User: Which surface of the target does this nanobody cover? The target is a DUF6705 domain-containing protein from Flavobacteriales.

Target sequence: MKKTAVLFSLFIASVSCTAQTLPLNTYLDDIPNNAYVKDLDNELKAYTGVYEASFENKKITLYLTKQENKIEKSINKTYFMDALVVKYVVKNASDSVLQDTKNITSNNNQLYSIATRAAQNEVTLLYSGTNCSVGWGVVILKKLNANQLSWEYRPNDIILDDATCPPGIDLTIYLPETKDLIFTKAFDFGEVRTK

Starting nanobody: QVQLVESGGALVQPGGSLRLSCAASGFIFSLYNVRWYRQAPGKEREWVAGMNGGSGSTSYEDSVKGRFTISRDDARNTVYLQMNSLKPEDTAVYYCNVNGYDDYWGQGTQVTVSS

Folding the sequences together gives this model.
Amino acid sequence: MKKTAVLFSLFIASVSCTAQTLPLNTYLDDIPNNAYVKDLDNELKAYTGVYEASFENKKITLYLTKQENKIEKSINKTYFMDALVVKYVVKNASDSVLQDTKNITSNNNQLYSIATRAAQNEVTLLYSGTNCSVGWGVVILKKLNANQLSWEYRPNDIILDDATCPPGIDLTIYLPETKDLIFTKAFDFGEVRTK
Amino acid sequence: QVQLVESGGALVQPGGSLRLSCAASGFIFSLYNVRWYRQAPGKEREWVAGMNGGSGSTSYEDSVKGRFTISRDDARNTVYLQMNSLKPEDTAVYYCNVNGYDDYWGQGTQVTVSS
Repeated sequence: MKKTAVLFSLFIASVSCTAQTLPLNTYLDDIPNNAYVKDLDNELKAYTGVYEASFENKKITLYLTKQENKIEKSINKTYFMDALVVKYVVKNASDSVLQDTKNITSNNNQLYSIATRAAQNEVTLLYSGTNCSVGWGVVILKKLNANQLSWEYRPNDIILDDATCPPGIDLTIYLPETKDLIFTKAFDFGEVRTK
Repeated sequence: QVQLVESGGALVQPGGSLRLSCAASGFIFSLYNVRWYRQAPGKEREWVAGMNGGSGSTSYEDSVKGRFTISRDDARNTVYLQMNSLKPEDTAVYYCNVNGYDDYWGQGTQVTVSS
């Protein structure tokens, strides 16, 4: 007596291992491996665009875009999430570029959302820091109205190791270390422009 | 309302091993630096090991390099200090510290290395 039908059923069951979809702001310990933390309420779109501020004789431009399905790797967990991704350019008073992250793919200078508080019009961003992770920390954006965000950033302390951060590396933090700085929208990236 | 609770301190013989745990509530470890400190009787508290937030890079005080390993389990909001090849001079109260926007300390766990 034979039986080939059992193998077919087992294959279907294993293929139906679905990535679990979870709401934005699900706590990390509630997120299974390979789950998708999705912006189900489309709350990130309101933040997208190009924003500008001046701080200490520098001009800071932020480029806020929404990335869907961003891979997120923590020490013992991998999952996917929707996030605001922030690229930035800092210029001095003479309009010379001091830092530009628009085309950087390295692990340094990453700035992306990790949480929202929709009732408070607030997004929390994680900044990975400049070289050697110096200046890593949290940025709080609050949406004040359709065109303005308030900014708060205070870098965390860090312990450096000469083996992984040799002397002579430029450790400058160019992002504004302040609170209540107002960024004003210059452009809106929210939709693709067709010609 | 971050709370930190260390556990795992014990009496062990020289050459033994211990694993200390620091369980946190009310926050996410990846947003903070996590550090272990120790204080021996009559001495000042000294840094032992650290894991920077964001990057997860680790660092160690020279006397524990190769013997101690800091790690974390983000899913359980717990950080660990694995201590191998323990020596009598490792005898101390060990404190978990979490710092970033704010600075938090546990109450400590006693490690005693004695024959």

Model: It covers a patch of strands and neighboring loops. The target's strands present I114, L126, E152 and R154, while its loops supply I75, N76, W136 and the stretch from N156 to I159. All three CDRs and some framework residues take part. Numbering runs sequentially along each chain, without an antibody scheme. The structures and binding effects here are computed, and none has been checked by experiment.

User: What does N33→I + N52→V do, in CDR1 and CDR2?

Model: It is predicted to weaken binding. The binder's N33 hydrogen-bonds to target W136 and the D157 backbone, and N52 to the target's I159 backbone. The variant has no reliable placement. Hydrocarbon side chains cannot form those bonds, a plausible cause, though either mutation could be responsible.

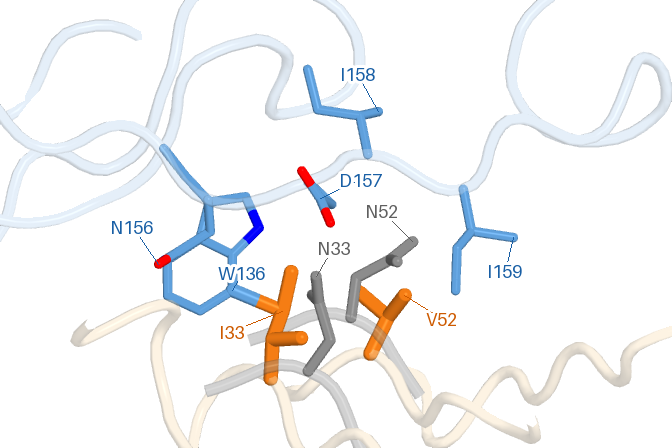
N33→I + N52→V near target W136 and N156 to I159, with old side chains gray, new ones orange and target residues blue. Each close-up shows one of several predicted models, with close polar atoms joined by dashes; the text goes by what most predictions agree on, which may be fewer bonds.

User: What about G100→E in CDR3?

Model: Predicted binding weakens sharply. The binder's G100 only grazes target R154 and N156, and with glutamate there is no dependable model of the complex. A nearby arginine is evidently no guarantee that an acid will fit.

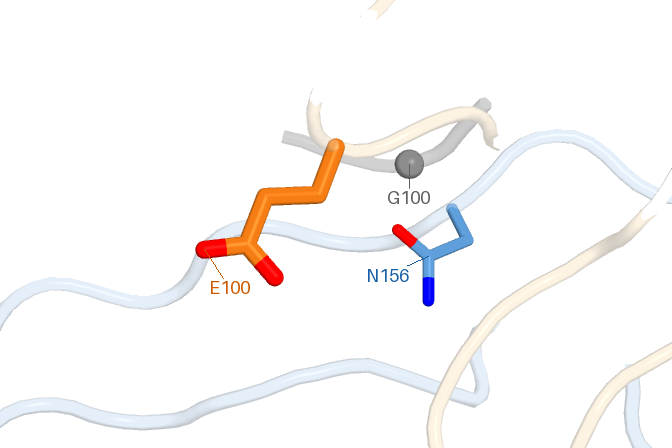
G100→E beside target N156.

User: And the opposite charge, G100→K?

Model: This too is predicted to weaken binding greatly, leaving the docking uncertain. Since both charges fare badly, I infer that the position needs glycine's small size or backbone freedom.

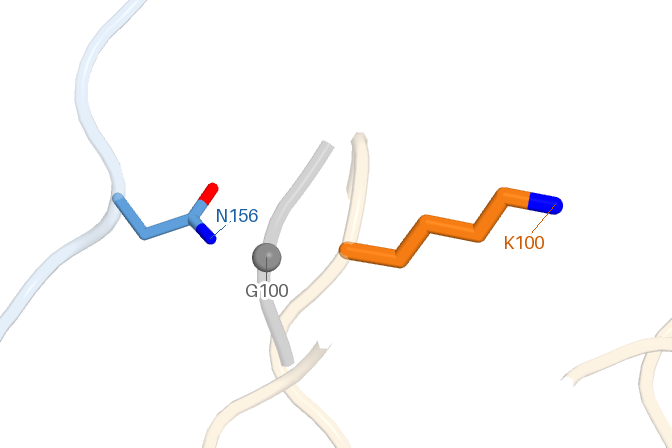
G100→K near target N156, with the variant superimposed on the earlier design's pose.

User: How does Y32→L + G100→S fare?

Model: The prediction is much weaker binding. The binder's Y32 in CDR1 only brushes target W136, and the variant cannot be placed with confidence. Even serine may be too much at 100, but losing the aromatic ring at 32 could also matter.

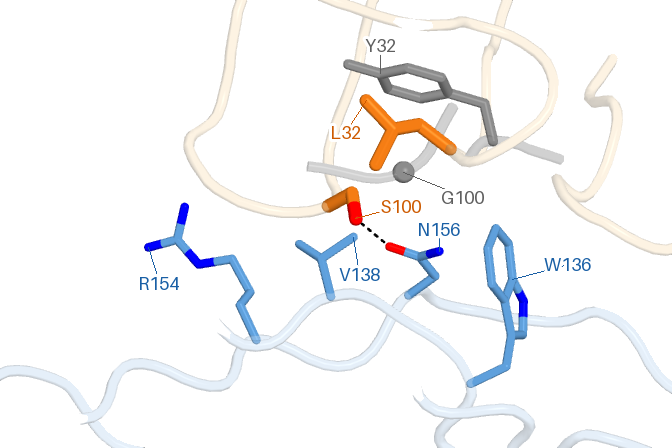
Y32→L + G100→S with target W136, V138, R154 and N156.

User: And G53→N + G100→S?

Model: Again, binding is predicted to weaken greatly. The binder's G53 in CDR2 lies at the edge of target W136, and no trustworthy complex emerges once both glycines are replaced. The recurring G100→S is the natural suspect, although it is never tested alone.

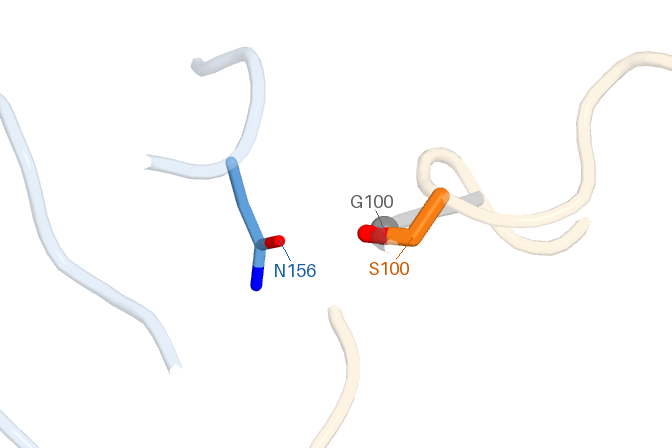
G100→S near target N156, overlaid on the earlier design's pose.

User: What happens with N33→L + Y101→F?

Model: The pair is predicted to weaken binding severely. Leucine lacks the amide that binder N33 offers target W136 and D157, and phenylalanine lacks the hydroxyl that binder Y101, in CDR3, can offer target E152. Either loss might matter, but the modeled arrangement is too uncertain to tell.

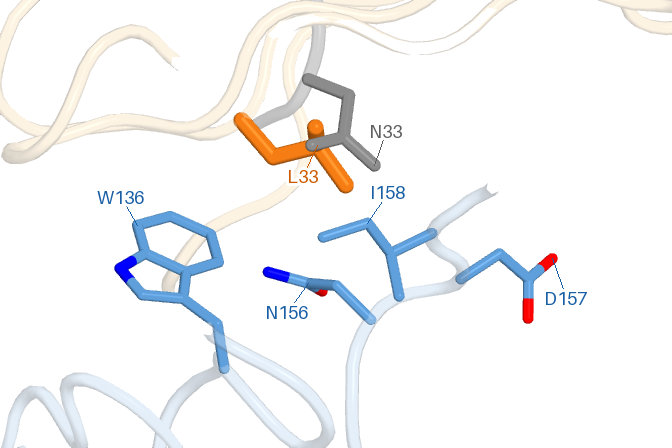
N33→L among target W136, N156, D157 and I158.

User: What about G54→S + Y101→H?

Model: Predicted binding is essentially unchanged, so the starting design stays. In CDR2, S54 rests against target W136, which glycine hardly reaches. H101 gives up tyrosine's contacts with target E152 but leans on R154 and keeps a backbone hydrogen bond to N156. Gains and losses may cancel, and the bond to E152 appears dispensable here.

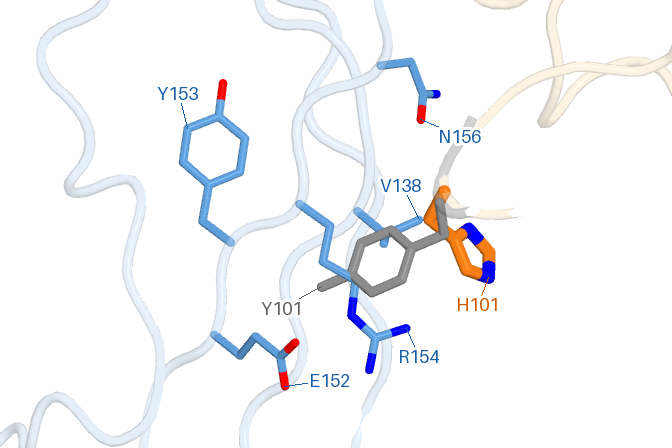
Y101→H with target V138, E152, Y153, R154 and N156.

User: What does S30→R + L31→S do in CDR1?

Model: It is predicted to strengthen binding, and becomes the best design so far. Whereas binder S30 only skims target W136, R30 forms a salt bridge with target E72, hydrogen-bonds to Y112 and lies against I114. Arginine suits such a spot, with a greasy stem and a charged tip.

S31 gives up leucine's packing on target I114 and L126, but its backbone bonds to N156. Elsewhere, binder A75 meets target L28, and binder R35 loses its salt bridge to D157. The gain belongs to the pair.

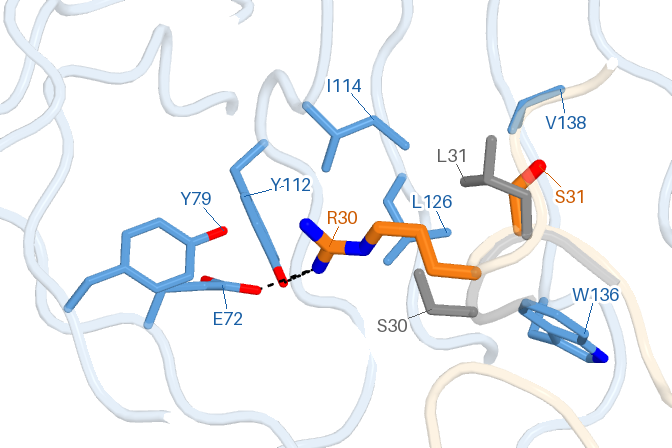
S30→R + L31→S with target E72, Y79, Y112, I114, L126, W136 and V138.

User: On that background, how does Y32→F + R35→Y do?

Model: A large weakening of binding is predicted, with no well-defined complex. The binder's R35 in CDR1 packs against target I159 and has acidic D157 nearby, so a rigid, neutral ring may fit poorly. Y32 makes only glancing contacts, but its mutation could contribute.

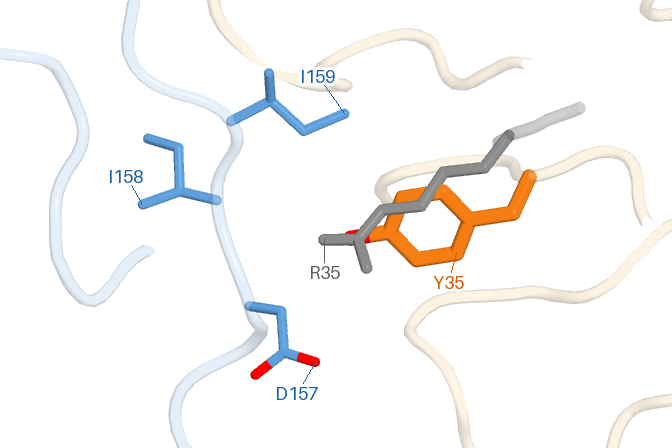
R35→Y beside target D157, I158 and I159.

User: And S31→M?

Model: It leaves predicted binding about level and is not kept. The binder's M31 retains the backbone bond to target N156 and adds packing against I114 and V138. Methionine evidently fits this hydrophobic patch, but the contacts do not explain why it brings no gain.

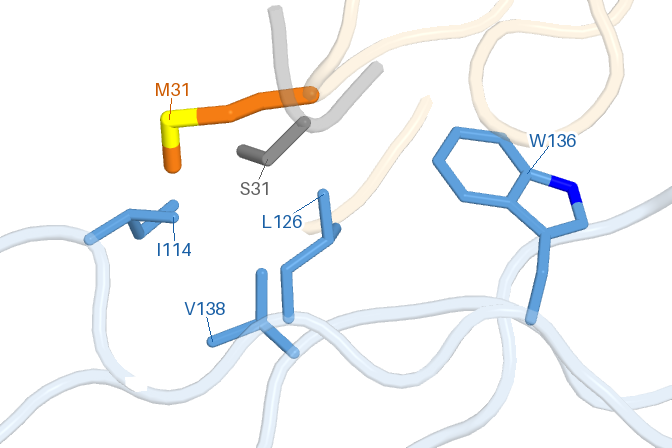
S31→M with target I114, L126, W136 and V138.

User: What about R30→T?

Model: That is predicted to weaken binding. Short, uncharged threonine loses arginine's links to target E72, Y112 and I114, and only brushes S74, L126 and W136. The binder's N33 also loses its hydrogen bond to W136. This single change supports a real contribution from R30, which stays.

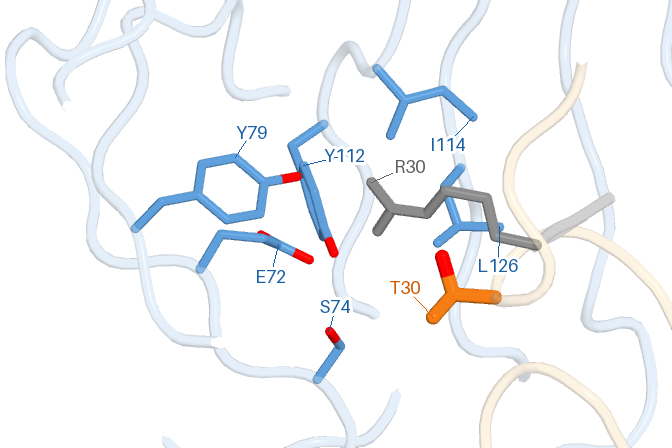
R30→T with target E72, S74, Y79, Y112, I114 and L126.

User: What does Y101→W do?

Model: Tryptophan is predicted to strengthen binding, giving a new best design so far. It gives up tyrosine's hydrogen bonds to target E152 and N156, keeps the backbone bond to R154, and spreads across V138, I140, E152 and R154. The broader ring probably pays off by covering hydrophobic strand residues and the stems of the charged ones.

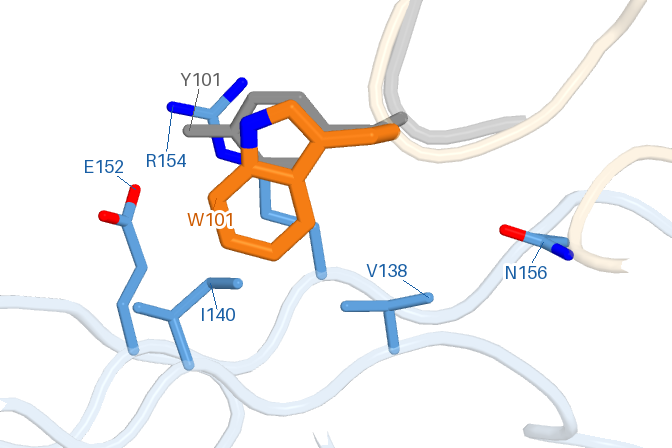
Y101→W with target V138, I140, E152, R154 and N156.

User: And W101→I?

Model: Binding is predicted to become far weaker. The binder's I101 keeps the backbone bond to target R154 but loses all of tryptophan's packing. Hydrophobicity alone seems insufficient, and the site appears to want a flat ring with reach. W101 stays.

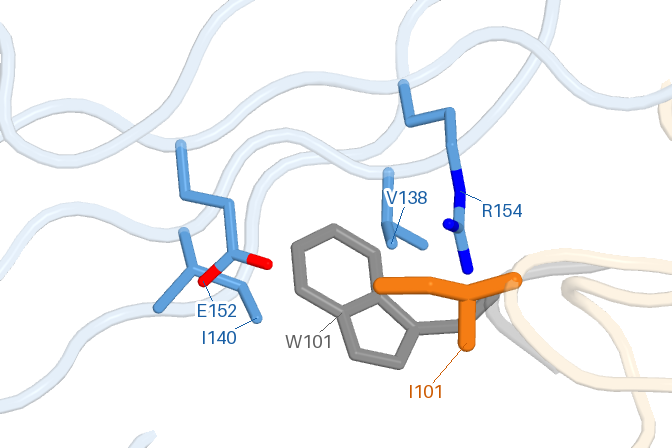
W101→I with target V138, I140, E152 and R154.

User: What about Y32→F on its own?

Model: It is predicted to weaken binding. Both rings make only faint contact with target W136, so direct contacts do not account for this. Neighboring binder N33 loses its hydrogen bond to W136, and framework contacts shift, suggesting that the hydroxyl helps position CDR1.

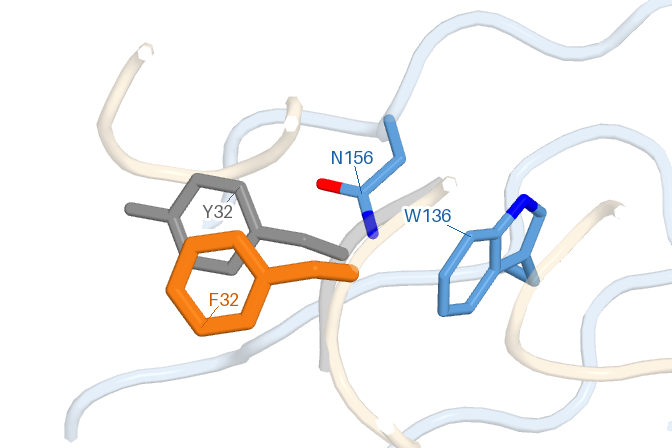
Y32→F near target W136 and N156.

User: How does G56→P + G100→A fare?

Model: Predicted binding weakens dramatically, and the placement becomes unreliable. The binder's G56 in CDR2 has no lasting target contact, while G100 grazes target N156. Proline could distort CDR2, but the result also fits the pattern of every variant that replaces G100.

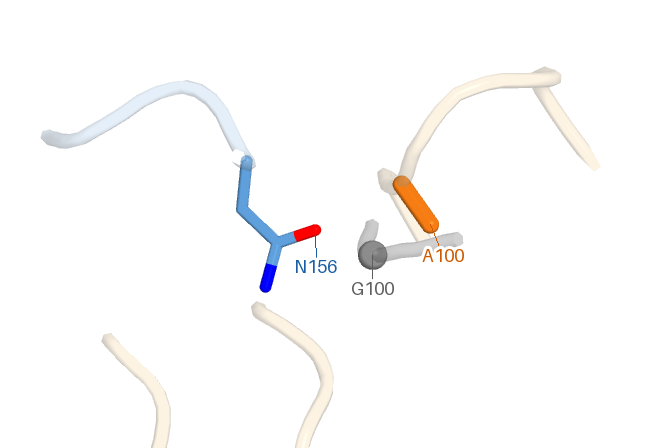
G100→A beside target N156.

User: And S55→D in CDR2?

Model: No appreciable change in binding is predicted, so it is not carried forward. The binder's D55 hydrogen-bonds to and rests on target S133, which the original serine scarcely meets. The new bond may merely repay the cost of taking water away from a charged group.

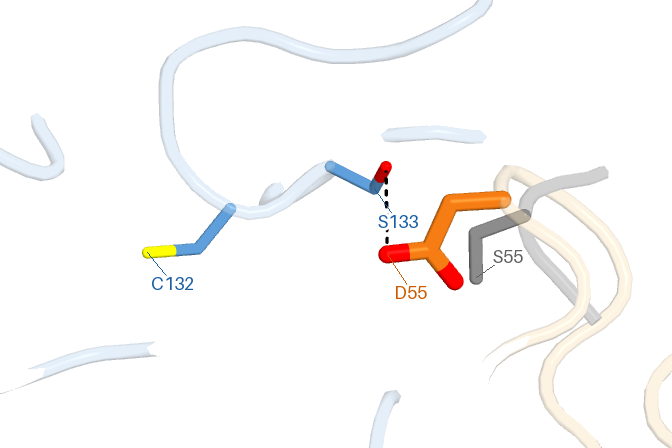
S55→D with target C132 and S133.

User: What does G56→L + N99→Q do?

Model: Together they are predicted to strengthen binding, and this becomes the best design so far. L56 gives CDR2 a hydrophobic contact with target I75 that glycine lacks. In CDR3, the longer Q99 keeps asparagine's hydrogen bond to the target's D157 backbone and also packs against that residue. Packing on target I159 passes from binder R35 and W47 to N52 and S59. Better surface coverage is a plausible reason, but neither mutation is tested separately.

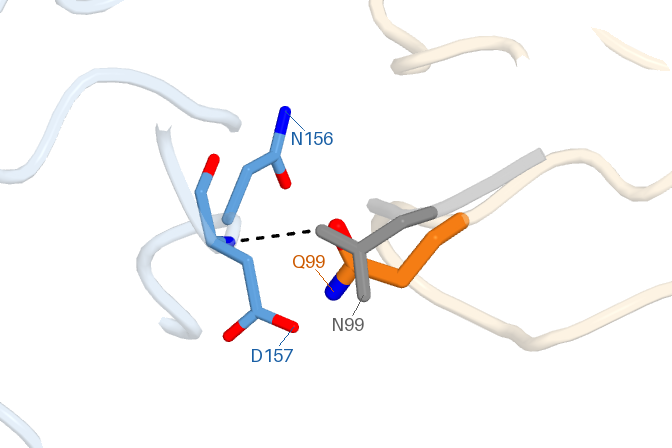
N99→Q with target N156 and D157.

User: And S31→F + Q99→Y?

Model: That variant is predicted to weaken binding heavily and yields no credible bound arrangement. Binder S31 bonds through its backbone to target N156, and Q99 fits against D157. Bulky rings may crowd either site, and tyrosine lacks glutamine's amide, but the two effects cannot be separated.

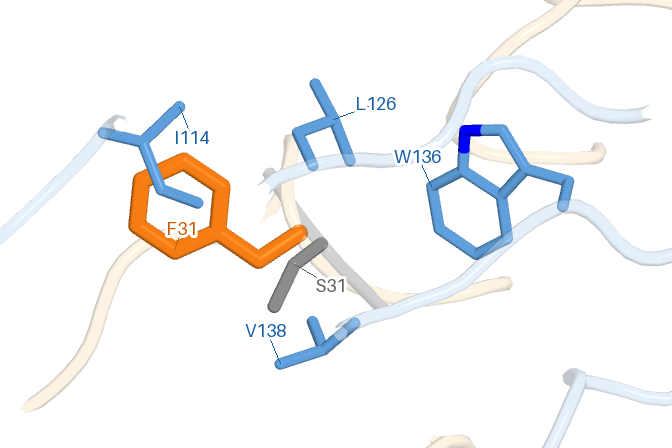
S31→F with target I114, L126, W136 and V138.

User: Which design comes out best overall?

Model: The one carrying S30→R + L31→S + G56→L + N99→Q + Y101→W. It is predicted to bind far more strongly than the start, with a confidently modeled interface.

Final nanobody: QVQLVESGGALVQPGGSLRLSCAASGFIFRSYNVRWYRQAPGKEREWVAGMNGGSLSTSYEDSVKGRFTISRDDARNTVYLQMNSLKPEDTAVYYCNVQGWDDYWGQGTQVTVSS

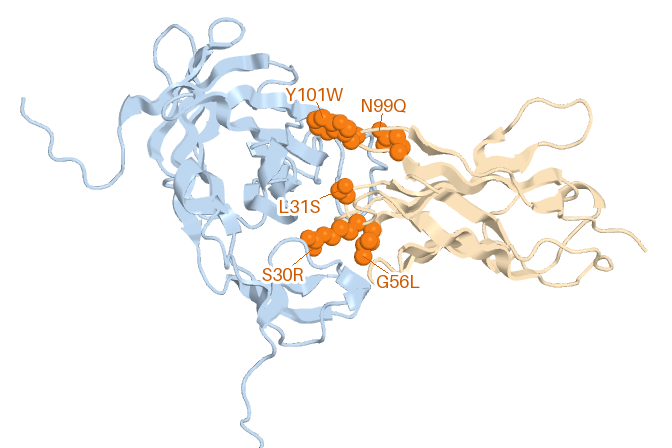
The whole final complex, with the target pale blue, the binder pale orange and side chains that differ from the start as orange spheres.

User: So what does this target want from a binder?

Model: The predictions favor a broad aromatic at binder position 101, with tryptophan covering target V138, I140, E152 and R154. They also favor a long, positive side chain at 30, where arginine pairs with target E72, lies on I114 and, in the final model, hydrogen-bonds to Y79. Leucine at 56, against target I75, is favored together with glutamine at 99.

The target's D157 to I159 loop offers backbone groups to amide side chains, supplied by binder N33, N52 and Q99. In the final model, binder R35 again forms a salt bridge with target D157, and binder D102 forms one with R154. Position 31 accepts serine or methionine, and extra contacts there or at 55 bring no predicted gain.

The predictions argue against replacing G100, removing Y32's hydroxyl, putting threonine at 30 or putting isoleucine at 101. Hydrophobic replacements at 33 and 52, and aromatic rings at 31, 35 and 99, also look unfavorable, though that evidence comes only from paired mutations.